# Antibody side chains at the surface of a YlxR domain-containing protein

The surface covered by this antibody Fv combined a largely nonpolar strand, a helix rich in charged residues and the C-terminal stretch beyond it. It belonged to a YlxR domain-containing protein from Negativicutes. All structures and changes in binding described here were computed, and none was measured experimentally.

Target sequence: MKGQKNIPERMCLGCRTVHPKKDMIRVVRSPENVYSVDMTGKSPGRGAYICRNEECFRRAEKEHGFERAFKSKMEVAIYETLRKEIFQDEVASKES

Starting design: VH: QVQLQESGPGLVKPSETLSLTCTVSGFSVSGYNLHWVRQAPGKGLEWLGVINSSGKTKYNTPFTSRLTISVDTSKNQFSLKLSSVTAADTAVYYCARYYIGGDVHWGQGTLVTVSS VL: EIVLTQSPDFQSVTPKEKVTITCRASQSILLLLHWYQQKPDQSPKLLIKHARLLQSGIPSRFSGSGSGTDFTLTINSLEAEDAATYYCQQSYNHPYTFGQGTKLEIK

Folding the sequences together gives this model.
């Protein structure tokens, strides 16, 4: 049997395919019910993952993937805050 | 434990270049957005600029012609150079790690005085 | 550039009272507003991230609210150690900007 490293994987809420955690963005709902992006993987709370692209975010949002994963309603302002936080640098990178 | 520490000359002459280094430990400079912020004595906080994890920089508008932020991954450091300084550039200078969705860590600050 | 305007600039407050500090942004910044505390000769200390998320190690008497353009930092039962200058900061767009600060003193 070939030796291989065990790389932690999770399903993307958008495209619904499995990827290494390191290639995705963790969105966390804290015990205090505050939503944020967690790039450390260690922030306390309930986590969900998406690929770092706008299409996966849009699909997860449209199909209520975040709300099912977090078992909570999410305000429009929360979605827009997360989108801005995740993709702000990508907008700048597209210019270059 | 994440730590950032500013170092450099405390006194700079007008028209010369202010040069500071932020030495970090507990993380790699190549993985984070790294910022410089300053505070003139008795005044508020002023954001100077950032170098992001891909090496791109953004500078606050008044500084675009005078400010350079760079990273040295081999020394795990990042730096600030501010050219053509005047007394108005006298401030405590802070380096900081801001990360999307992460925690925020500040250095202790270093006072730079611009005086002849 | 996004201007953050804090109110008040200065407040002298009796211990155990409730303190409210406001921050108004010149345009919507969603929830990308953060609150810092700064004591003399110290670096700023993050209290609240994303308008509402209390940071680890910060006393529960601190809370944040608001979205869009109007934000509030609340200290529910002021303690002597809370004497400091408070800043709001936005991370919605570069350049990041800070409010002008609110100096809080204890009577």
């Amino acid at each position: 049997m070939k030796g291989q490293k065990n790389i932690p994987e999770r399903m993307c809420l958008g495209c619904r395919t499995v990827h290494p955690k390191k290639d995705m963005i963790r969105v966390v709902r804290s015990p205090e019910n505050v939503y944020s992006v967690d790039m450390t993987g260690k922030s306390p709370g309930r986590g969900a993952y998406i690929c770092r692209n706008e299409e996966c975010f849009r699909r997860a949002e449209k199909e209520h993937g975040f709300e099912r994963a977090f078992k909570s309603k999410m305000e429009v302002a929360i979605y827009e805050t997360l989108r801005k936080e995740i993709f702000q640098d990508e907008v700048a990178s597209k210019e270059s | 434990q994440v730590q950032l520490q500013e170092s450099g000359p405390g006194l700079v002459k007008p028209s010369e270049t202010l040069s500071l280094t932020c030495t970090v430990s507990g993380f790699s400079v190549s993985g984070y957005n790294l910022h410089w912020v300053r505070q003139a004595p008795g005044k508020g906080l002023e954001w100077l600029g950032v170098i992001n994890s891909s090496g791109k920089t953004k500078y606050n508008t008044p500084f675009t012609s005078r400010l350079t932020i760079s990273v040295d991954t081999s020394k795990n450091q990042f730096s600030l150079k501010l050219s053509s300084v005047t007394a108005a550039d006298t401030a405590v200078y802070y380096c900081a790690r801001y990360y999307i969705g992460g925690d925020v860590h500040w250095g202790q600050g270093t006072l730079v005085t611009v005086s002849s | 550039e996004i201007v953050l305007t804090q109110s008040p600039d200065f407040q002298s407050v009796t211990p155990k009272e409730k303190v409210t500090i406001t921050c108004r942004a010149s345009q919507s910044i969603l929830l990308l507003l953060h609150w810092y505390q700064q004591k003399p000769d110290q670096s700023p200390k993050l209290l609240i991230k994303h308008a509402r998320l209390l940071q680890s190690g910060i006393p529960s008497r601190f809370s944040g609210s608001g979205s869009g353009t109007d934000f509030t930092l609340t200290i529910n039962s002021l303690e002597a150690e809370d004497a400091a200058t408070y800043y709001c900061q936005q991370s919605y767009n570069h350049p990041y900007t800070f409010g002008q600060g609110t100096k809080l003193e204890i009577k």

Numbering is sequential along each chain and follows no antibody scheme. Binder residues carry the prefix VH or VL, and unprefixed residues are the target's.

Initially, VH Y99, VH I100 and VL L53 covered the target strand at M39, V37 and V34, respectively. Along the helix, three CDR-L1 leucines lay against E80, T81 and K84, while CDR-L3 hydrogen-bonded to K84, and VH G101 and VL H50 to E85. Each trial modified the running best, initially this design, and was compared with it.

## The strand, the helix and their margins

Trial 1 made the substitution VL L53->R at a leucine resting on V34. It was predicted to weaken binding. No reliable pose emerged, so the new contacts were unknown, but a charged side chain was probably a poor partner for valine.

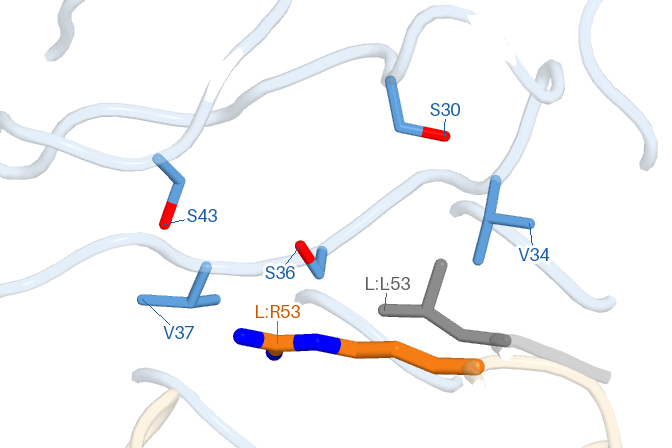
VL L53->R near target V34, S36 and V37, with the old side chain gray, the new one orange and target residues blue. The close-ups each come from a single predicted structure, whose polar contacts are dashed; only those that persist from model to model count as bonds in the text.

In trial 2, VH K56->H replaced a CDR-H2 lysine that only grazed S96. Predicted binding was essentially unchanged. The pose shifted and histidine found no lasting partner, suggesting that the lysine's contact had mattered little.

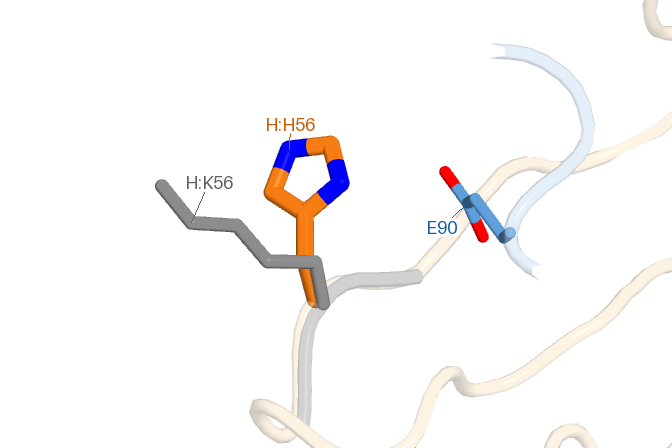
VH K56->H near target E90, with the old binder superimposed on the new pose.

Trial 3, VL L31->G, removed a side chain that lay against T81. Binding was predicted to stay about the same. Glycine hardly reached T81, but in a shifted pose VL Y96 hydrogen-bonded to D89 and VH I100 exchanged E85 for M39, which may have offset the loss.

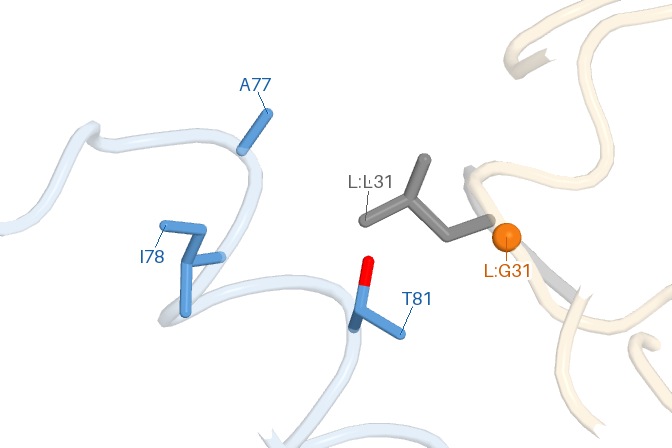
VL L31->G beside target A77, I78 and T81.

The histidine replaced in trial 4, VL H50->Q, had hydrogen-bonded to E85. The substitution had little effect on predicted binding. Glutamine merely brushed Y35, S36 and E85, and VL Y92 lost its bond to Q88. As the pose moved, VH N52 met V91 and VH I100 met M39, possibly compensating.

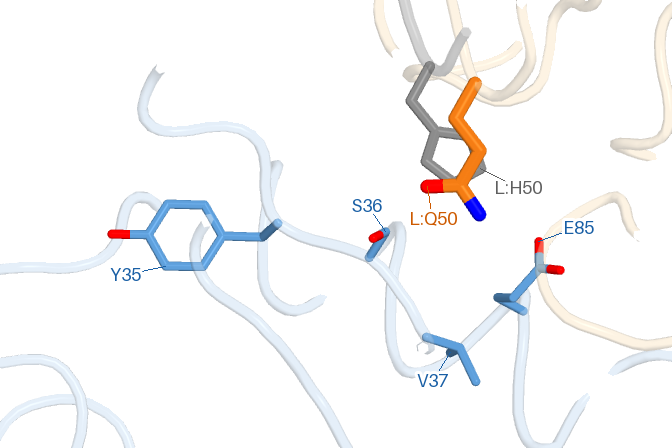
VL H50->Q among target Y35, S36, V37 and E85.

## The tyrosines facing target M39 and K84

Trial 5 combined VH Y99->A/VL Y92->D. The first tyrosine had covered M39, while the second lay along K84 and made backbone hydrogen bonds to K84 and Q88. Together the substitutions were predicted to leave binding much as it was. Alanine made no stable contact, while aspartate kept the K84 contacts and added a salt bridge. The shifted VH gained contacts with M39 and V91, but the bond to Q88 and that between VL N93 and K84 disappeared, so gains and losses may have cancelled.

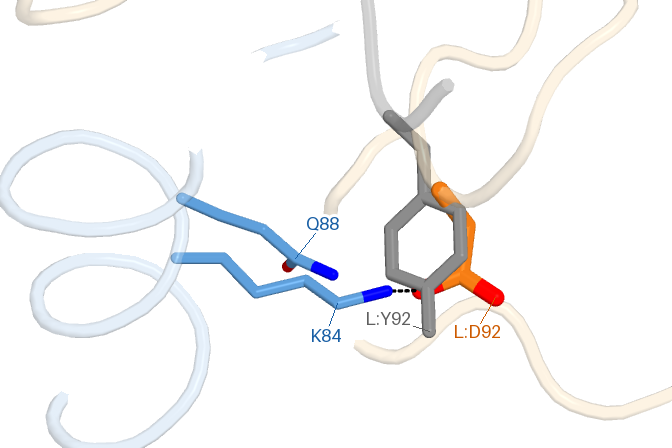
VL Y92->D beside target K84 and Q88.

Trial 6 changed the same partners of M39 and K84 through VH Y99->F/VL Y92->T. Again, predicted binding hardly moved. Phenylalanine stayed on M39, joined by VH I100 as the pose shifted, and threonine preserved the packing and backbone bond at K84. That bond apparently did not require an aromatic side chain.

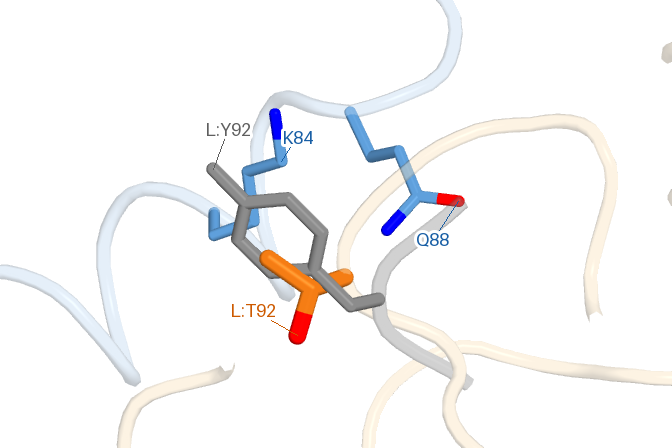
VL Y92->T beside target K84 and Q88.

Trial 7 applied VH Y99->A alone, removing the ring from M39. This was predicted to strengthen binding, and the variant became the running best. Alanine had no persistent contact, but the pose adjusted: VH I100 reached M39, the VH G102 backbone bonded to E85 and VH K56 met S93, although VL Y92 released Q88. Removing bulk probably let CDR-H3 settle more favorably. By comparison, VL Y92->D appeared to have cancelled this benefit in trial 5, despite its salt bridge.

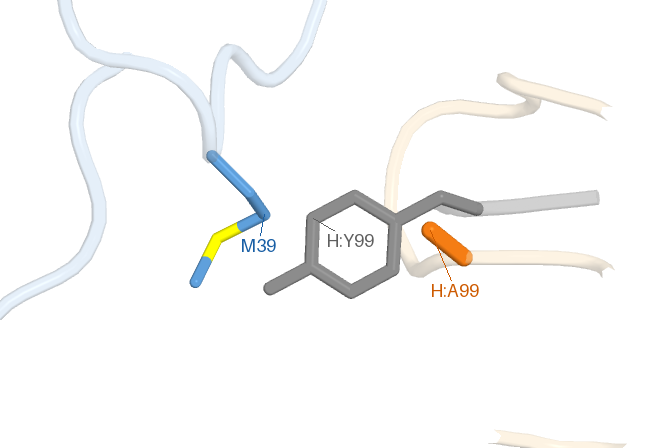
VH Y99->A next to target M39.

## CDR-L3 and CDR-H3

In trial 8, VL H94->Y replaced a histidine that scarcely reached V91. The prediction was for stronger binding, and the substitution was carried forward. Tyrosine lay against both E90 and V91, its larger ring plausibly spanning a gap that histidine had left open.

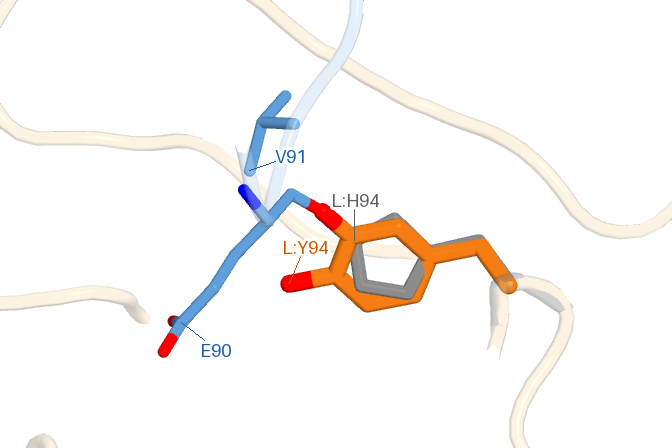
VL H94->Y beside target E90 and V91.

Trial 9 introduced VH G101->E where the glycine backbone had bonded to E85. Binding was predicted to weaken. Glutamate pressed against V37 and M39, and VL H50 gained packing with E85, but the backbone bond was gone. Fitting a charged side chain against this nonpolar patch was probably costly.

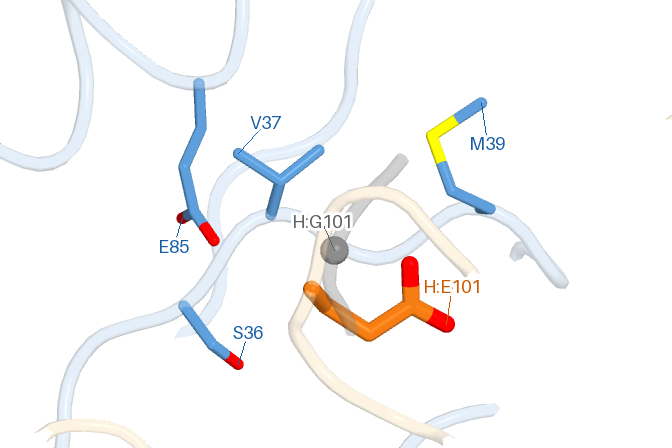
VH G101->E among target S36, V37, M39 and E85.

Trial 10, VH I100->L, altered the residue contacting V37, M39 and E85. The exchange was predicted to be about neutral for binding. Leucine retained all three partners, suggesting that hydrophobic bulk mattered more here than the position of the branch.

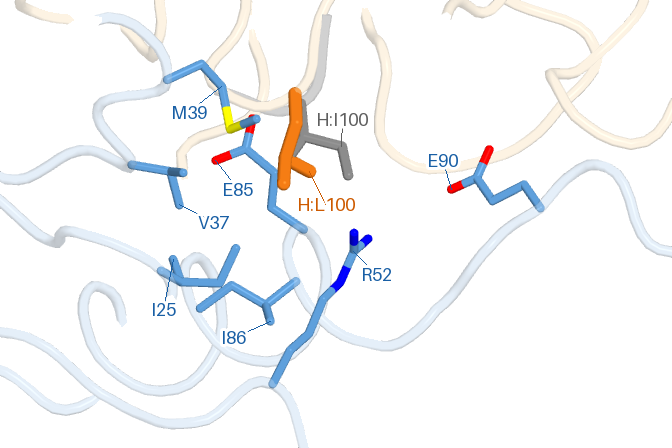
VH I100->L with target residues including V37, M39, E85 and I86.

## The second CDRs and neighboring loops

Trial 11 paired VH Y98->E/VL R52->K. The tyrosine had no stable target contact, whereas the arginine lay on V34 and formed a salt bridge with E75. The pair was predicted to weaken binding. Lysine lost the bridge and only skimmed V34, while glutamate grazed Q88. The pose shifted, adding contacts elsewhere but loosening CDR-L1 from I78 and T81. Lysine's shorter reach or a disturbed CDR-H3 could have been responsible.

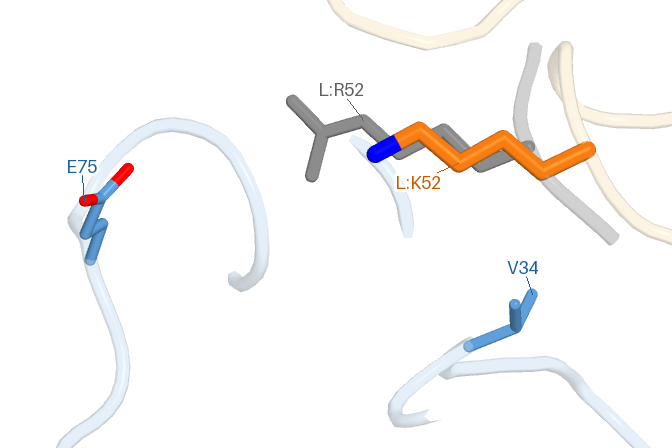
VL R52->K near target V34 and E75.

Trial 12 made VH K56->Q at a lysine that by then rested on V91. No appreciable change in binding was predicted. Glutamine contacted A92 instead, consistent with the tolerance this position had shown for histidine.

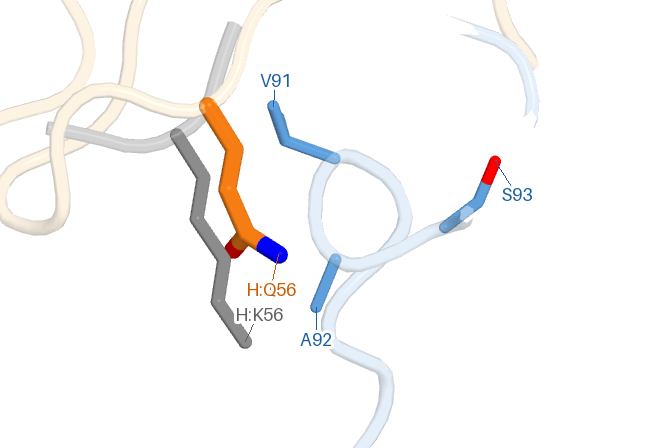
VH K56->Q beside target V91, A92 and S93.

In trial 13, VL L30->D/VL H50->L replaced a leucine lying against E80 and T81 and the histidine bonded to E85. Binding was predicted to weaken greatly, and the complex could not be placed with confidence. Aspartate may have been repelled by E80, and leucine could not supply the side-chain bond to E85. Neither was tested alone, although trial 4 had suggested that losing this bond could be tolerated.

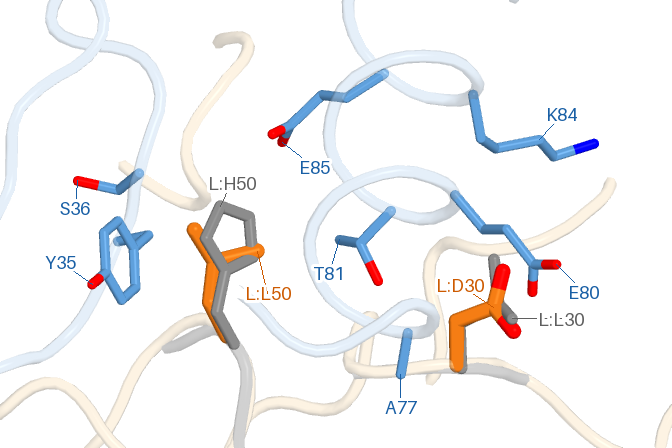
VL L30->D/VL H50->L superimposed on the earlier design's pose, near target E80, T81, K84 and E85.

Trial 14, VH G101->R, returned to the glycine whose backbone bonded to E85. Weaker binding was predicted. Arginine lay across V37, M39 and E85 without that bond, and the altered pose separated VH I100 from M39 and VL L30 from T81. Since both charges had fared poorly, the position probably favored glycine's small size or backbone freedom.

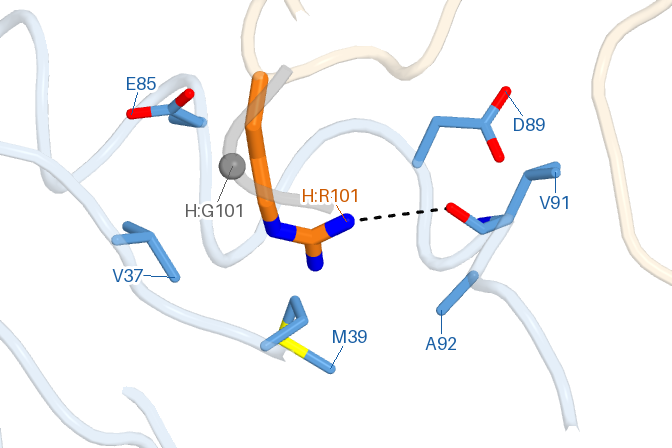
VH G101->R with target residues including V37, M39, E85 and D89.

## The C-terminal stretch and the helix beneath CDR-L1

Trial 15 used VL Y94->D to replace the ring covering E90 and V91. This substitution was predicted to weaken binding. Aspartate made only glancing contact with E90 and A92, and was probably both too short and unfavorably charged for this acidic stretch.

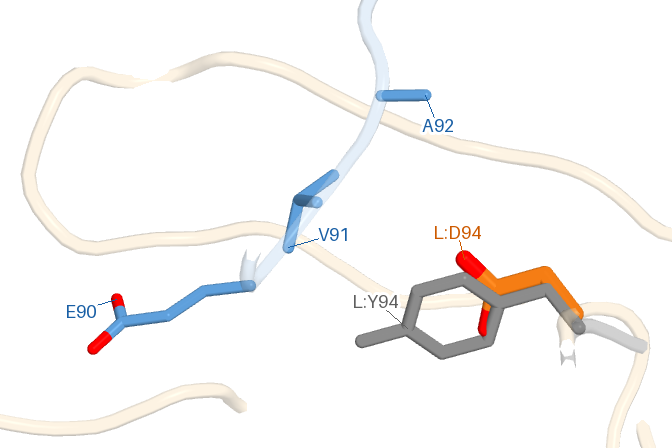
VL Y94->D beside target E90, V91 and A92.

In trial 16, VH K58->G removed a lysine in marginal contact with V91. Predicted binding weakened. Glycine just reached S93, and neighboring VH T57 gained backbone hydrogen bonding to that serine, so the contacts did not explain the result. The lost positive charge may have mattered near the acidic C-terminal residues.

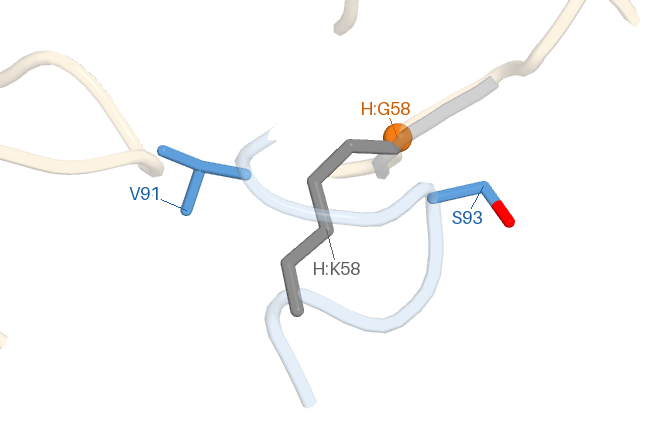
VH K58->G near target V91 and S93.

Trial 17 combined VH N33->I/VL L30->P. The asparagine had brushed V91, and the leucine had rested on E80 and T81. The pair was predicted to strengthen binding and entered the running best. Isoleucine settled against A92, while proline added A77 to the leucine's contacts. E95 also gained hydrogen bonds from VH G31 and VH S53 and packing from VH N52. Better nonpolar fit at either site could have contributed, but the two effects were not separated.

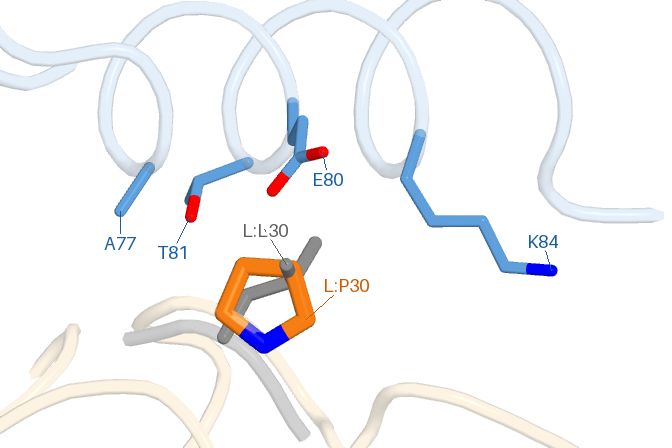
VL L30->P against target A77, E80, T81 and K84.

Trial 18, VL L31->I, changed a leucine that now contacted A77, I78 and T81 and made a backbone hydrogen bond to T81. It was predicted to weaken binding sharply. Isoleucine kept only the packing with T81, and VH G31 lost its bond to E95. Because glycine had been tolerated here in the starting design, lost packing alone seemed an incomplete explanation. Branching close to the backbone may have fitted poorly, particularly beside the new proline.

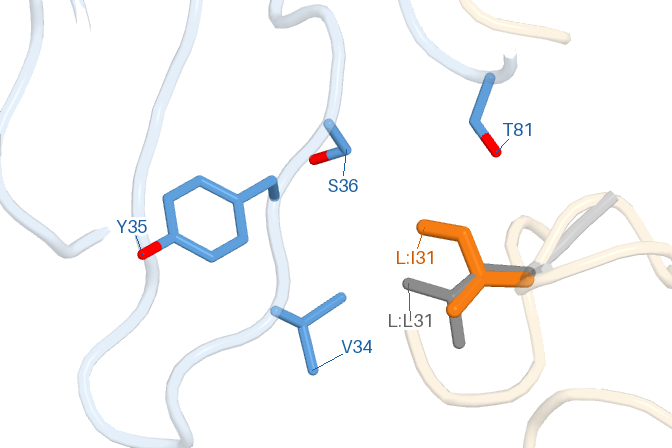
VL L31->I near target V34, Y35, S36 and T81, with the old binder superimposed on the new pose.

## The interface as a whole

The best design overall came from trial 17 and carried VH N33->I/VH Y99->A/VL L30->P/VL H94->Y. It was predicted to bind far more strongly than the starting design, and its interface was modelled with confidence.

Final design: VH: QVQLQESGPGLVKPSETLSLTCTVSGFSVSGYILHWVRQAPGKGLEWLGVINSSGKTKYNTPFTSRLTISVDTSKNQFSLKLSSVTAADTAVYYCARYAIGGDVHWGQGTLVTVSS VL: EIVLTQSPDFQSVTPKEKVTITCRASQSIPLLLHWYQQKPDQSPKLLIKHARLLQSGIPSRFSGSGSGTDFTLTINSLEAEDAATYYCQQSYNYPYTFGQGTKLEIK

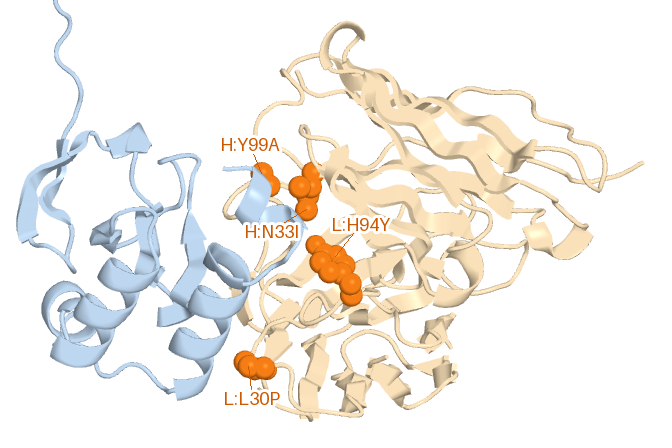
The whole final complex, with the target pale blue, the binder pale orange and side chains differing from the start as orange spheres.

At the target strand, the predictions favored a compact CDR-H3: alanine at VH 99, isoleucine or leucine at VH 100 against V37, and glycine at VH 101, whose backbone finally bonded to that of M39. V34 was best covered by VL L53 together with VL R52, which also paired with E75.

Along the helix, the favored arrangement placed nonpolar VL P30, VL L31 and VL L32 around T81, with hydrogen bonds to K84 from CDR-L3 and to E85 from VL H50. The C-terminal stretch favored tyrosine at VL 94, finally packed on V91 and bonded to D89, and lysine at VH 58, finally bridged to E90. Isoleucine at VH 33 and proline at VL 30 were supported only as a pair, while VH 56 tolerated both replacements tried.

The predictions argued against arginine at VL 53, large charged residues at VH 101, aspartate at VL 94, glycine at VH 58 and isoleucine at VL 31. They also disfavored the pairs VH Y98->E/VL R52->K and VL L30->D/VL H50->L, each of which added negative charge to a binder facing a largely acidic surface.